User: The target is the bacterial iron-sulfur cluster regulator IscR.

Target sequence: MKIVPTRRTDYAIRALVYLARDEDQMVTASKLSEEMAIPKGFLHQILPILRRSGLVTSRPGRTGGYLLARPADEVTLLDIVEATEGPLDGGECALKGGPCHWEEVCAVHWVWSASKDAFADQLREATLARIAADDLALADGTATIPLDAHRGKKRTS

Starting binder sequence: DDDDEAEKLMMKIIFAVYYYSKNDDEEAKKYLEEALELVDELIKNGENSFFYKVLKIIILRLLEKLS

Predicted starting complex, target first:
């Protein structure tokens, strides 16, 4: 997997965030394009990927559209990234994509190899429901989720 | 350019997660604080802003766990 996301991943997140706003409402591709500023060309590439990956379902025809295939609180950022960029352990160079030519001499490769599982765990913790909720809060200008309202206990030394 | 800054961001997150997994809180926090500055700048640019907003959520959650 390439660690720098493509526009495909960002537009996929945009489409999924919009669908997560009302999980029972079928949404046309045209509506997704208009509401989330997704170019139609990219959307044509993205929606088949998301459908094949089990993230959306579709109904064909003129009255058709798209829905989330799973509840938004069960869809993770890891699911989205792997659908659009490929699996984390796919053997590709994390910086450039494709096969890594300099595996033995690339410090990025060694750190990535040692941290892949921990990175995947962080991506699994970010659900589509959480992402959509944070996006609505920012769009409304209601601004701040009070991050300091919850204080975790310090680790014992 | 923006691709260079995105690579820097992702590297800082990868190092932060690496050190977090090794219980090296000092190094993890250093990389997370640097990542937070970069991600805010990338969000302002408007490109890939949804992905960067999600990364910011991860950065802030990890910083909270380390505080």
């Amino acid at each position: 997997m390439k660690i720098v996301p493509t526009r495909r991943t960002d537009y996929a997140i945009r489409a999924l965030v919009y669908l997560a706003r009302d999980e029972d409402q079928m949404v046309t591709a045209s509506k997704l394009s208009e509401e989330m500023a997704i170019p139609k060309g990219f959307l044509h590439q993205i929606l088949p990927i998301l459908r094949r990956s089990g993230l959306v379902t579709s109904r064909p025809g003129r009255t058709g559209g798209y829905l989330l295939a799973r509840p938004a609180d069960e869809v993770t950022l890891l699911d989205i990234v792997e659908a659009t960029e490929g699996p984390l352990d796919g053997g590709e160079c994390a910086l450039k994509g494709g096969p890594c030519h300099w595996e033995e001499v690339c410090a990025v490769h060694w750190v990535w190899s040692a941290s892949k599982d921990a990175f995947a765990d962080q991506l699994r913790e970010a659900t589509l429901a959480r992402i959509a909720a944070d996006d609505l809060a920012l769009a409304d200008g209601t601004a701040t989720i009070p991050l300091d309202a919850h204080r975790g206990k310090k680790r014992t030394s | 350019d923006d691709d260079d800054e995105a690579e820097k961001l992702m590297m800082k997150i990868i190092f932060a997660v690496y050190y977090y997994s090794k219980n090296d809180d000092e190094e993890a926090k250093k990389y997370l604080e640097e990542a937070l500055e970069l991600v805010d700048e990338l969000i302002k640019n408007g490109e890939n802003s949804f992905f960067y907003k999600v990364l910011k959520i991860i950065i802030l959650r990890l910083l909270e766990k380390l505080s």

Reply: The structures and outcomes here all come from computation, and none is a measurement.

User: The first candidate has Asp25Leu in the binder's second helix, where the aspartate makes no lasting contact with the target. What happens?

Reply: Predicted binding is essentially unchanged. Leucine finds no steady partner either, so the position seems to lie outside the interface. The starting design remains the running best.

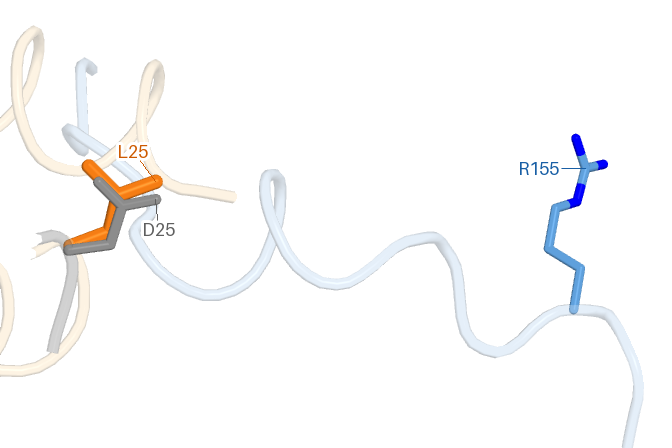
Asp25Leu near the target's Arg155, with the old side chain in gray, the new one in orange and target residues in blue. Throughout, dashed lines are the polar contacts of just the one model drawn; the text follows the consensus of the predictions, so the two can differ.

User: What about Phe51Met with Glu64Phe, both in the third helix? Phe51 rests against the target's Pro5, Thr9 and Ile13 and has a backbone hydrogen bond to Asp10. Glu64 only grazes the target's His150.

Reply: The pair makes little difference to predicted binding and is not kept. Met51 retains the hydrogen bond and lies against Pro5 and Asp10, the binder's Met10 also reaches Pro5, and Phe64 merely brushes the target's Ile145 and Ala149. Position 51 apparently does not require a ring.

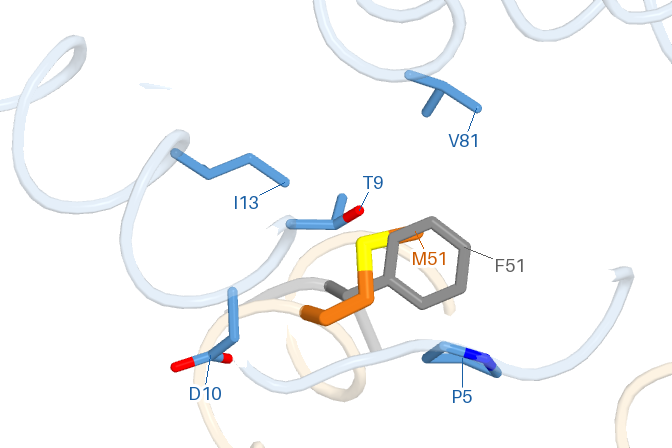
Phe51Met with the target's Pro5, Thr9, Asp10 and Ile13.

User: In the first helix, Met10 sits against the target's Ile3 and Val4. How does Met10Lys fare?

Reply: It is predicted to weaken binding and is dropped. The complex cannot be modelled reliably, so there are no new contacts to describe. Lysine is long and flexible like methionine, but its charge is probably costly beside these nonpolar residues.

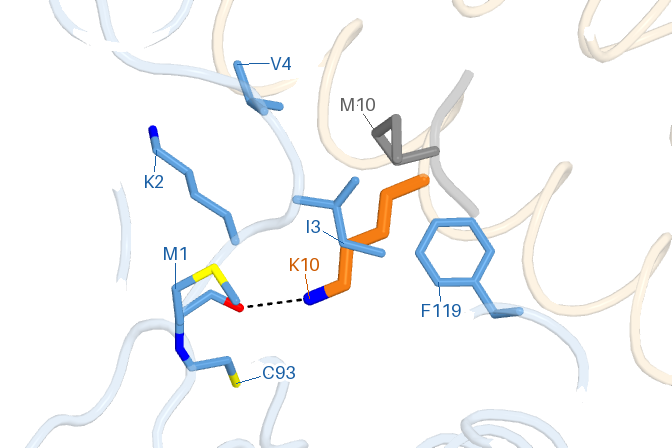
Met10Lys with the target's Ile3, Val4 and Phe119.

User: And Leu60Glu? That third-helix leucine touches the target's Leu147.

Reply: Binding is predicted to stay about level, and the running best stands. Glutamate has no stable partner, and the binder's Glu7 loses touch with the target's Val4. Neither lost contact seems to carry much weight.

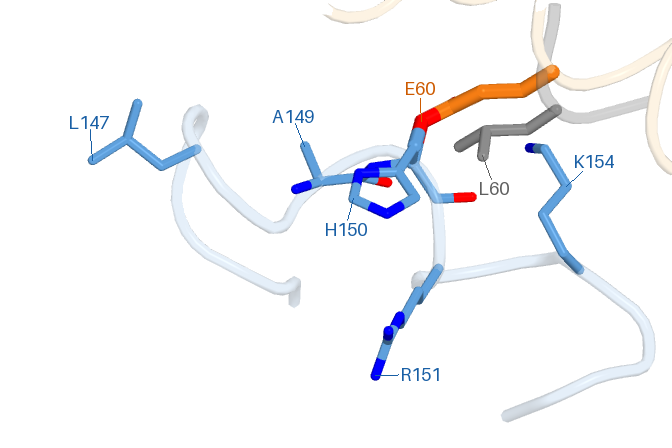
Leu60Glu with the target's Leu147, Ala149 and His150.

User: This candidate combines Ile14Thr and Leu62Ser. Ile14, in the first helix, meets the target's Ile3 and Trp112, while Leu62, in the third, meets its Gln122.

Reply: Together they are predicted to weaken binding, so neither is kept. Thr14 touches Val111 and Trp112 but leaves Ile3, and Ser62 hardly reaches Gln122. The binder's Arg61 gains a salt bridge to Asp134, but its Phe50 loses Ile13 and its Phe51 loses Thr9. Smaller, polar side chains likely cover the target less well, though either replacement could be responsible.

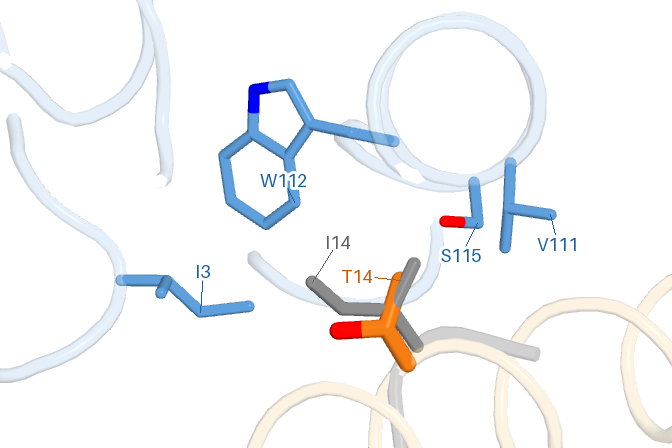
Ile14Thr with the target's Ile3, Val111 and Trp112.

User: Phe50, at the start of the third helix, spreads over the target's Ile13, Arg14, Val17, Met36 and Asp135, with a backbone hydrogen bond to Asp10. What does Phe50Leu do?

Reply: Predicted binding hardly moves, and the running best is unchanged. Leucine keeps the hydrogen bond and all those neighbors except Met36, while the binder's Phe51 slips off Thr9. The ring looks dispensable despite its broad reach.

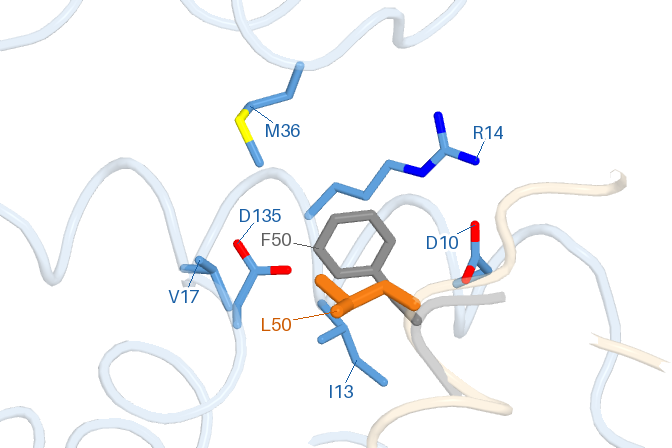
Phe50Leu with the target's Asp10, Ile13, Arg14, Val17, Met36 and Asp135.

User: Suppose Glu7Asp comes with Asn23Ile. Glu7, in the first helix, lies against the target's Val4, and Asn23 is a loop residue with no regular partner.

Reply: No real change in binding is predicted, so the pair is left behind. Asp7 forms a salt bridge with the target's Lys96, and Ile23 touches its Arg155. The binder's Tyr20 also meets Arg155, adding a backbone hydrogen bond, and its Lys65 reaches His150. The contacts alone do not explain why these additions bring no gain.

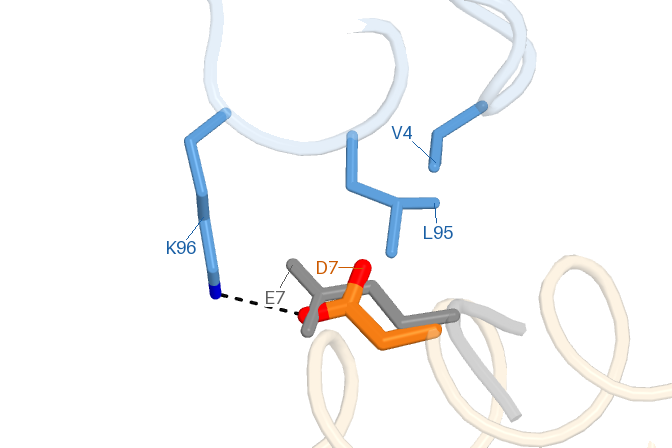
Glu7Asp with the target's Val4, Leu95 and Lys96.

User: How about Phe15His and Ser21Thr in the first helix? Phe15 leans on the target's Val111, and Ser21 just skims its Ala118.

Reply: This candidate is predicted to bind about as well as the running best, which stays. His15 still meets Val111, and Thr21 still skims Ala118. A more polar ring seems able to supply the same contact.

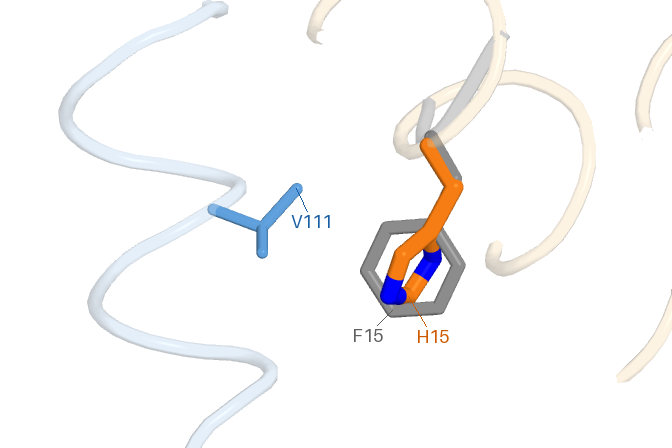
Phe15His with the target's Val111.

User: What if Ile14Glu is paired with Phe50Met? Ile14 sits by the target's Ile3 and Trp112, and Phe50 covers the patch around its Ile13 and Arg14.

Reply: The prediction is weaker binding, and both are discarded. The binder shifts, with Glu14 only brushing the target's Met1, Trp112 and Ser115. The binder's Glu7, Met11 and Phe15 come away from Val4, Val108 and Val111, respectively. Met50 keeps the backbone bond and still touches Ile13, Arg14 and Asp135. Since leucine is tolerated at 50, a charge in the nonpolar site at 14 is the likelier cause, but it is not tested alone.

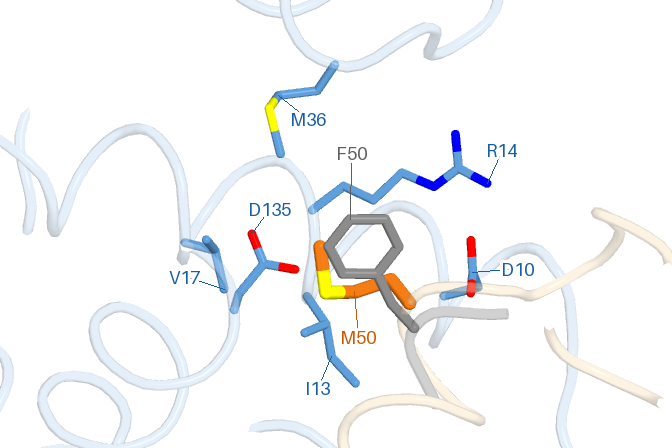
Phe50Met with the target's Asp10, Ile13, Arg14 and Asp135.

User: Now take Glu7Arg with Met11Glu, both in the first helix. Glu7 touches the target's Val4, and Met11 its Leu95 and Val108.

Reply: Predicted binding holds roughly steady, and neither is carried forward. Arg7 lightly touches Val4 and Lys96, while Glu11 keeps Val108 but gives up Leu95. These positions may be exposed enough for their charges to stay in water.

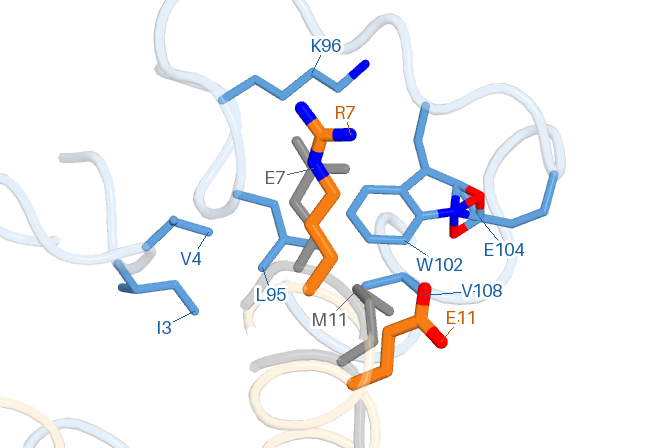
Met11Glu and Glu7Arg with the target's Val4, Leu95, Lys96 and Val108.

User: What comes of Met10Ile with Ile58Ser? Met10 adjoins the target's Ile3 and Val4. Ile58, in the third helix, is in loose contact with its Leu77, Gln122, Leu123 and Ala126.

Reply: They are predicted to weaken binding and are set aside. No dependable arrangement of the complex emerges. Branched isoleucine may fit poorly at 10, or serine may leave a gap at 58, but the two effects cannot be separated.

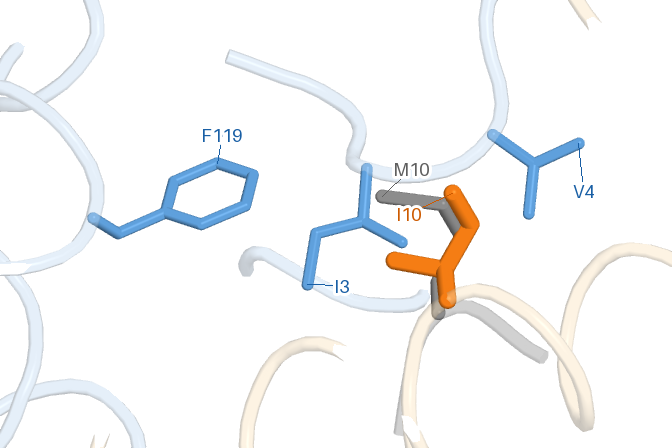
Met10Ile with the target's Ile3, Val4 and Phe119.

User: Another candidate has Phe50Ala and Phe51Ile. The first ring covers the target's Ile13, Arg14 and nearby residues, the second its Pro5, Thr9 and Ile13, and both residues make backbone bonds to Asp10.

Reply: This pair is predicted to strengthen binding and becomes the running best. Ala50 keeps only its backbone hydrogen bond. Ile51 keeps its own and fits against Pro5, Asp10 and Ile13. The binder's Met10 gains Pro5, and its Val54 gains Ile13. Less bulk may let the helix settle more snugly, though neither replacement can take the credit alone.

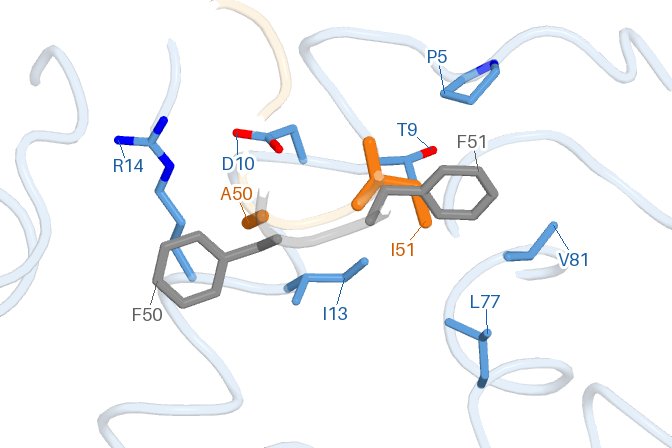
Phe51Ile and Phe50Ala with the target's Pro5, Thr9, Asp10, Ile13 and Arg14.

User: On that design, what about Tyr18Ile with Val54Thr? Tyr18, in the first helix, lies across the target's Trp110, Val111, Ala114 and Ser115. Val54, in the third, nestles among its Ile13, Leu77 and Ile131.

Reply: Binding is predicted to weaken sharply, so the running best stays. The binder's placement is too uncertain to assign contacts. Isoleucine lacks tyrosine's broad face, and threonine would bring a hydroxyl into a hydrophobic pocket. Either or both could explain the loss.

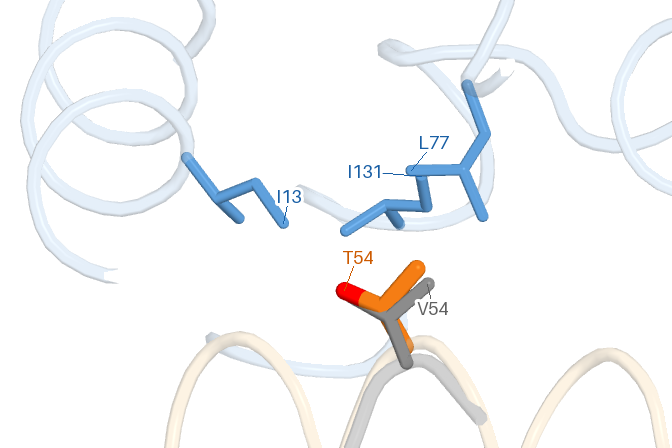
Val54Thr with the target's Ile13, Leu77 and Ile131.

User: And Glu47Asp, in the loop before the third helix? In the running best, Glu47 makes only glancing contact with the target's Arg7.

Reply: The effect on predicted binding is negligible, and it is not adopted. Aspartate grazes Arg7 too, so the length of this acid appears to matter little.

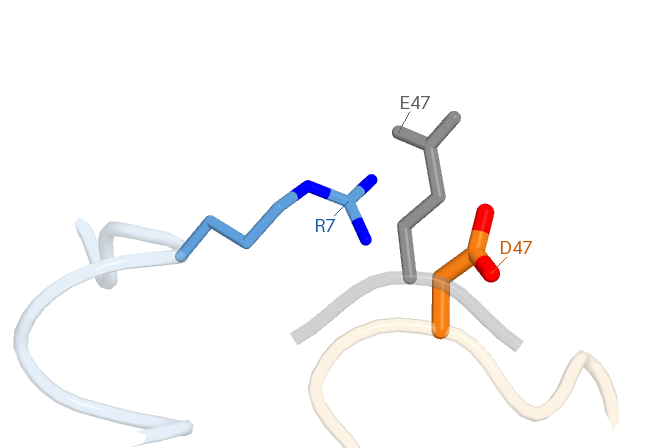
Glu47Asp with the target's Arg7.

User: What happens with Lys53Asn and Ile58Met in the third helix? Lys53 brushes the target's Asp135, and Ile58 now rests against its Ala126.

Reply: Stronger binding is predicted, and both join the running best. Asn53 lightly touches Leu138, Met58 lies against Gln122, and the binder's Val54 loses Ile13. Flexible methionine may suit the space better, but these modest contact changes do not clearly explain the gain or show which replacement provides it.

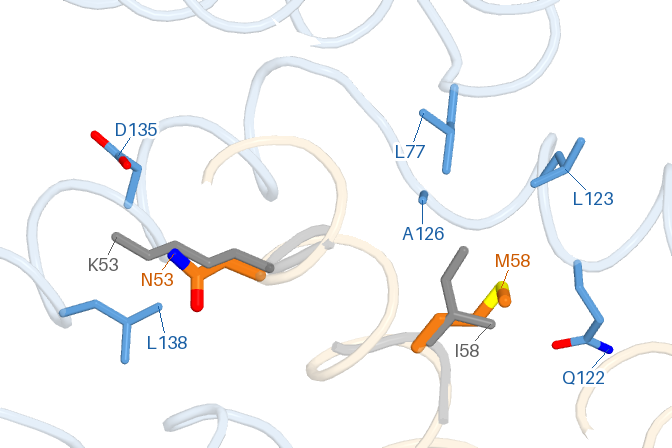
Ile58Met and Lys53Asn with the target's Gln122, Ala126, Asp135 and Leu138.

User: The binder's Met10 now touches the target's Ile3, Pro5 and Phe119. How does Met10His compare?

Reply: Histidine is predicted to weaken binding, so methionine stays. His10 hydrogen-bonds to the backbone of Ile3 and touches Ile3, Val4 and Pro5, but loses Phe119. As with lysine, the site seems to prefer a nonpolar chain, and the new bond evidently does not compensate.

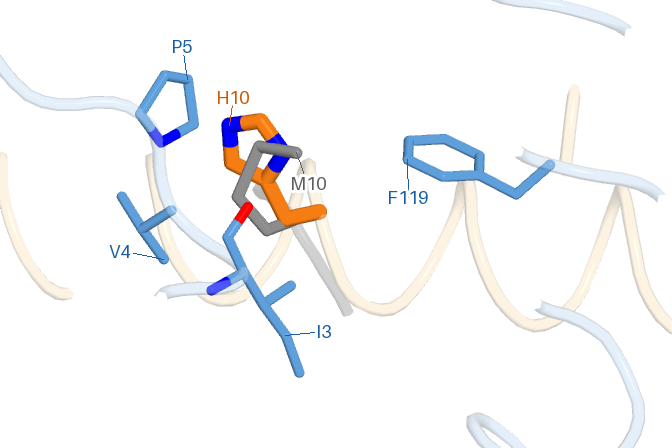
Met10His with the target's Ile3, Val4, Pro5 and Phe119.

User: What about Ile57Met? This third-helix isoleucine sits against the target's Asp134.

Reply: The replacement is predicted to strengthen binding and enters the running best. Met57 keeps Asp134 and extends to Leu147, while the binder's Val54 regains Ile13. The longer, unbranched chain probably reaches nonpolar surface that isoleucine misses.

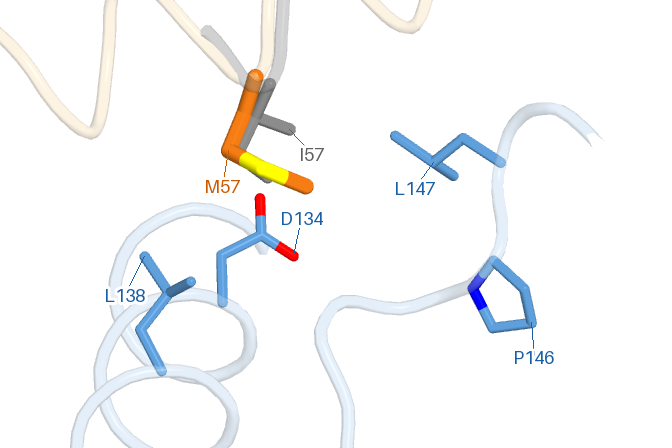
Ile57Met with the target's Asp134, Leu138 and Leu147.

User: Which design is best overall, and what does this target want from a binder?

Reply: The best carries Phe50Ala, Phe51Ile, Lys53Asn, Ile57Met and Ile58Met. It is predicted to bind far more strongly than the starting design, with a confidently modelled interface.

Final binder sequence: DDDDEAEKLMMKIIFAVYYYSKNDDEEAKKYLEEALELVDELIKNGENSAIYNVLKMMILRLLEKLS

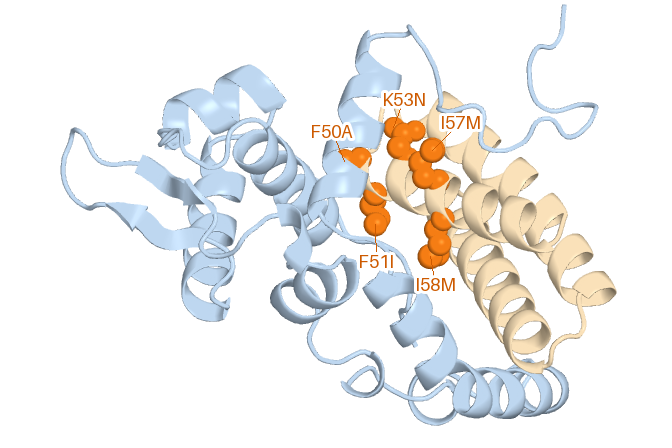
The whole final complex, with the target in pale blue, the binder in pale orange and side chains that differ from the start as orange spheres.

The predictions favor a largely nonpolar face formed by the binder's first and third helices. In the first, they favor methionine at 10, against the target's Ile3, Pro5 and Phe119. Ile14, by Ile3 and Trp112, and Tyr18, over Ala114 and Ser115, also look worth keeping, although they are only ever replaced in pairs.

In the third helix, they favor alanine at 50 together with isoleucine at 51, preserving the backbone bonds to the target's Asp10. They also favor valine at 54 among Ile13, Leu77 and Ile131, methionine at 57 reaching Leu147, and methionine at 58 alongside asparagine at 53. The binder's Leu62 rests on Gln122, and its Arg61 and Lys65 form salt bridges with Asp134 and Glu125, though those bridges are not tested directly.

Binder positions 7, 11, 15, 25, 47 and 60 tolerate the replacements tried. The predictions argue against lysine or histidine at 10 and, on evidence from pairs only, against polar side chains at 14, 54, 58 and 62 or losing the ring at 18. Overall, they favor a good nonpolar fit in these central sites over extra bulk or more contacts at the rim.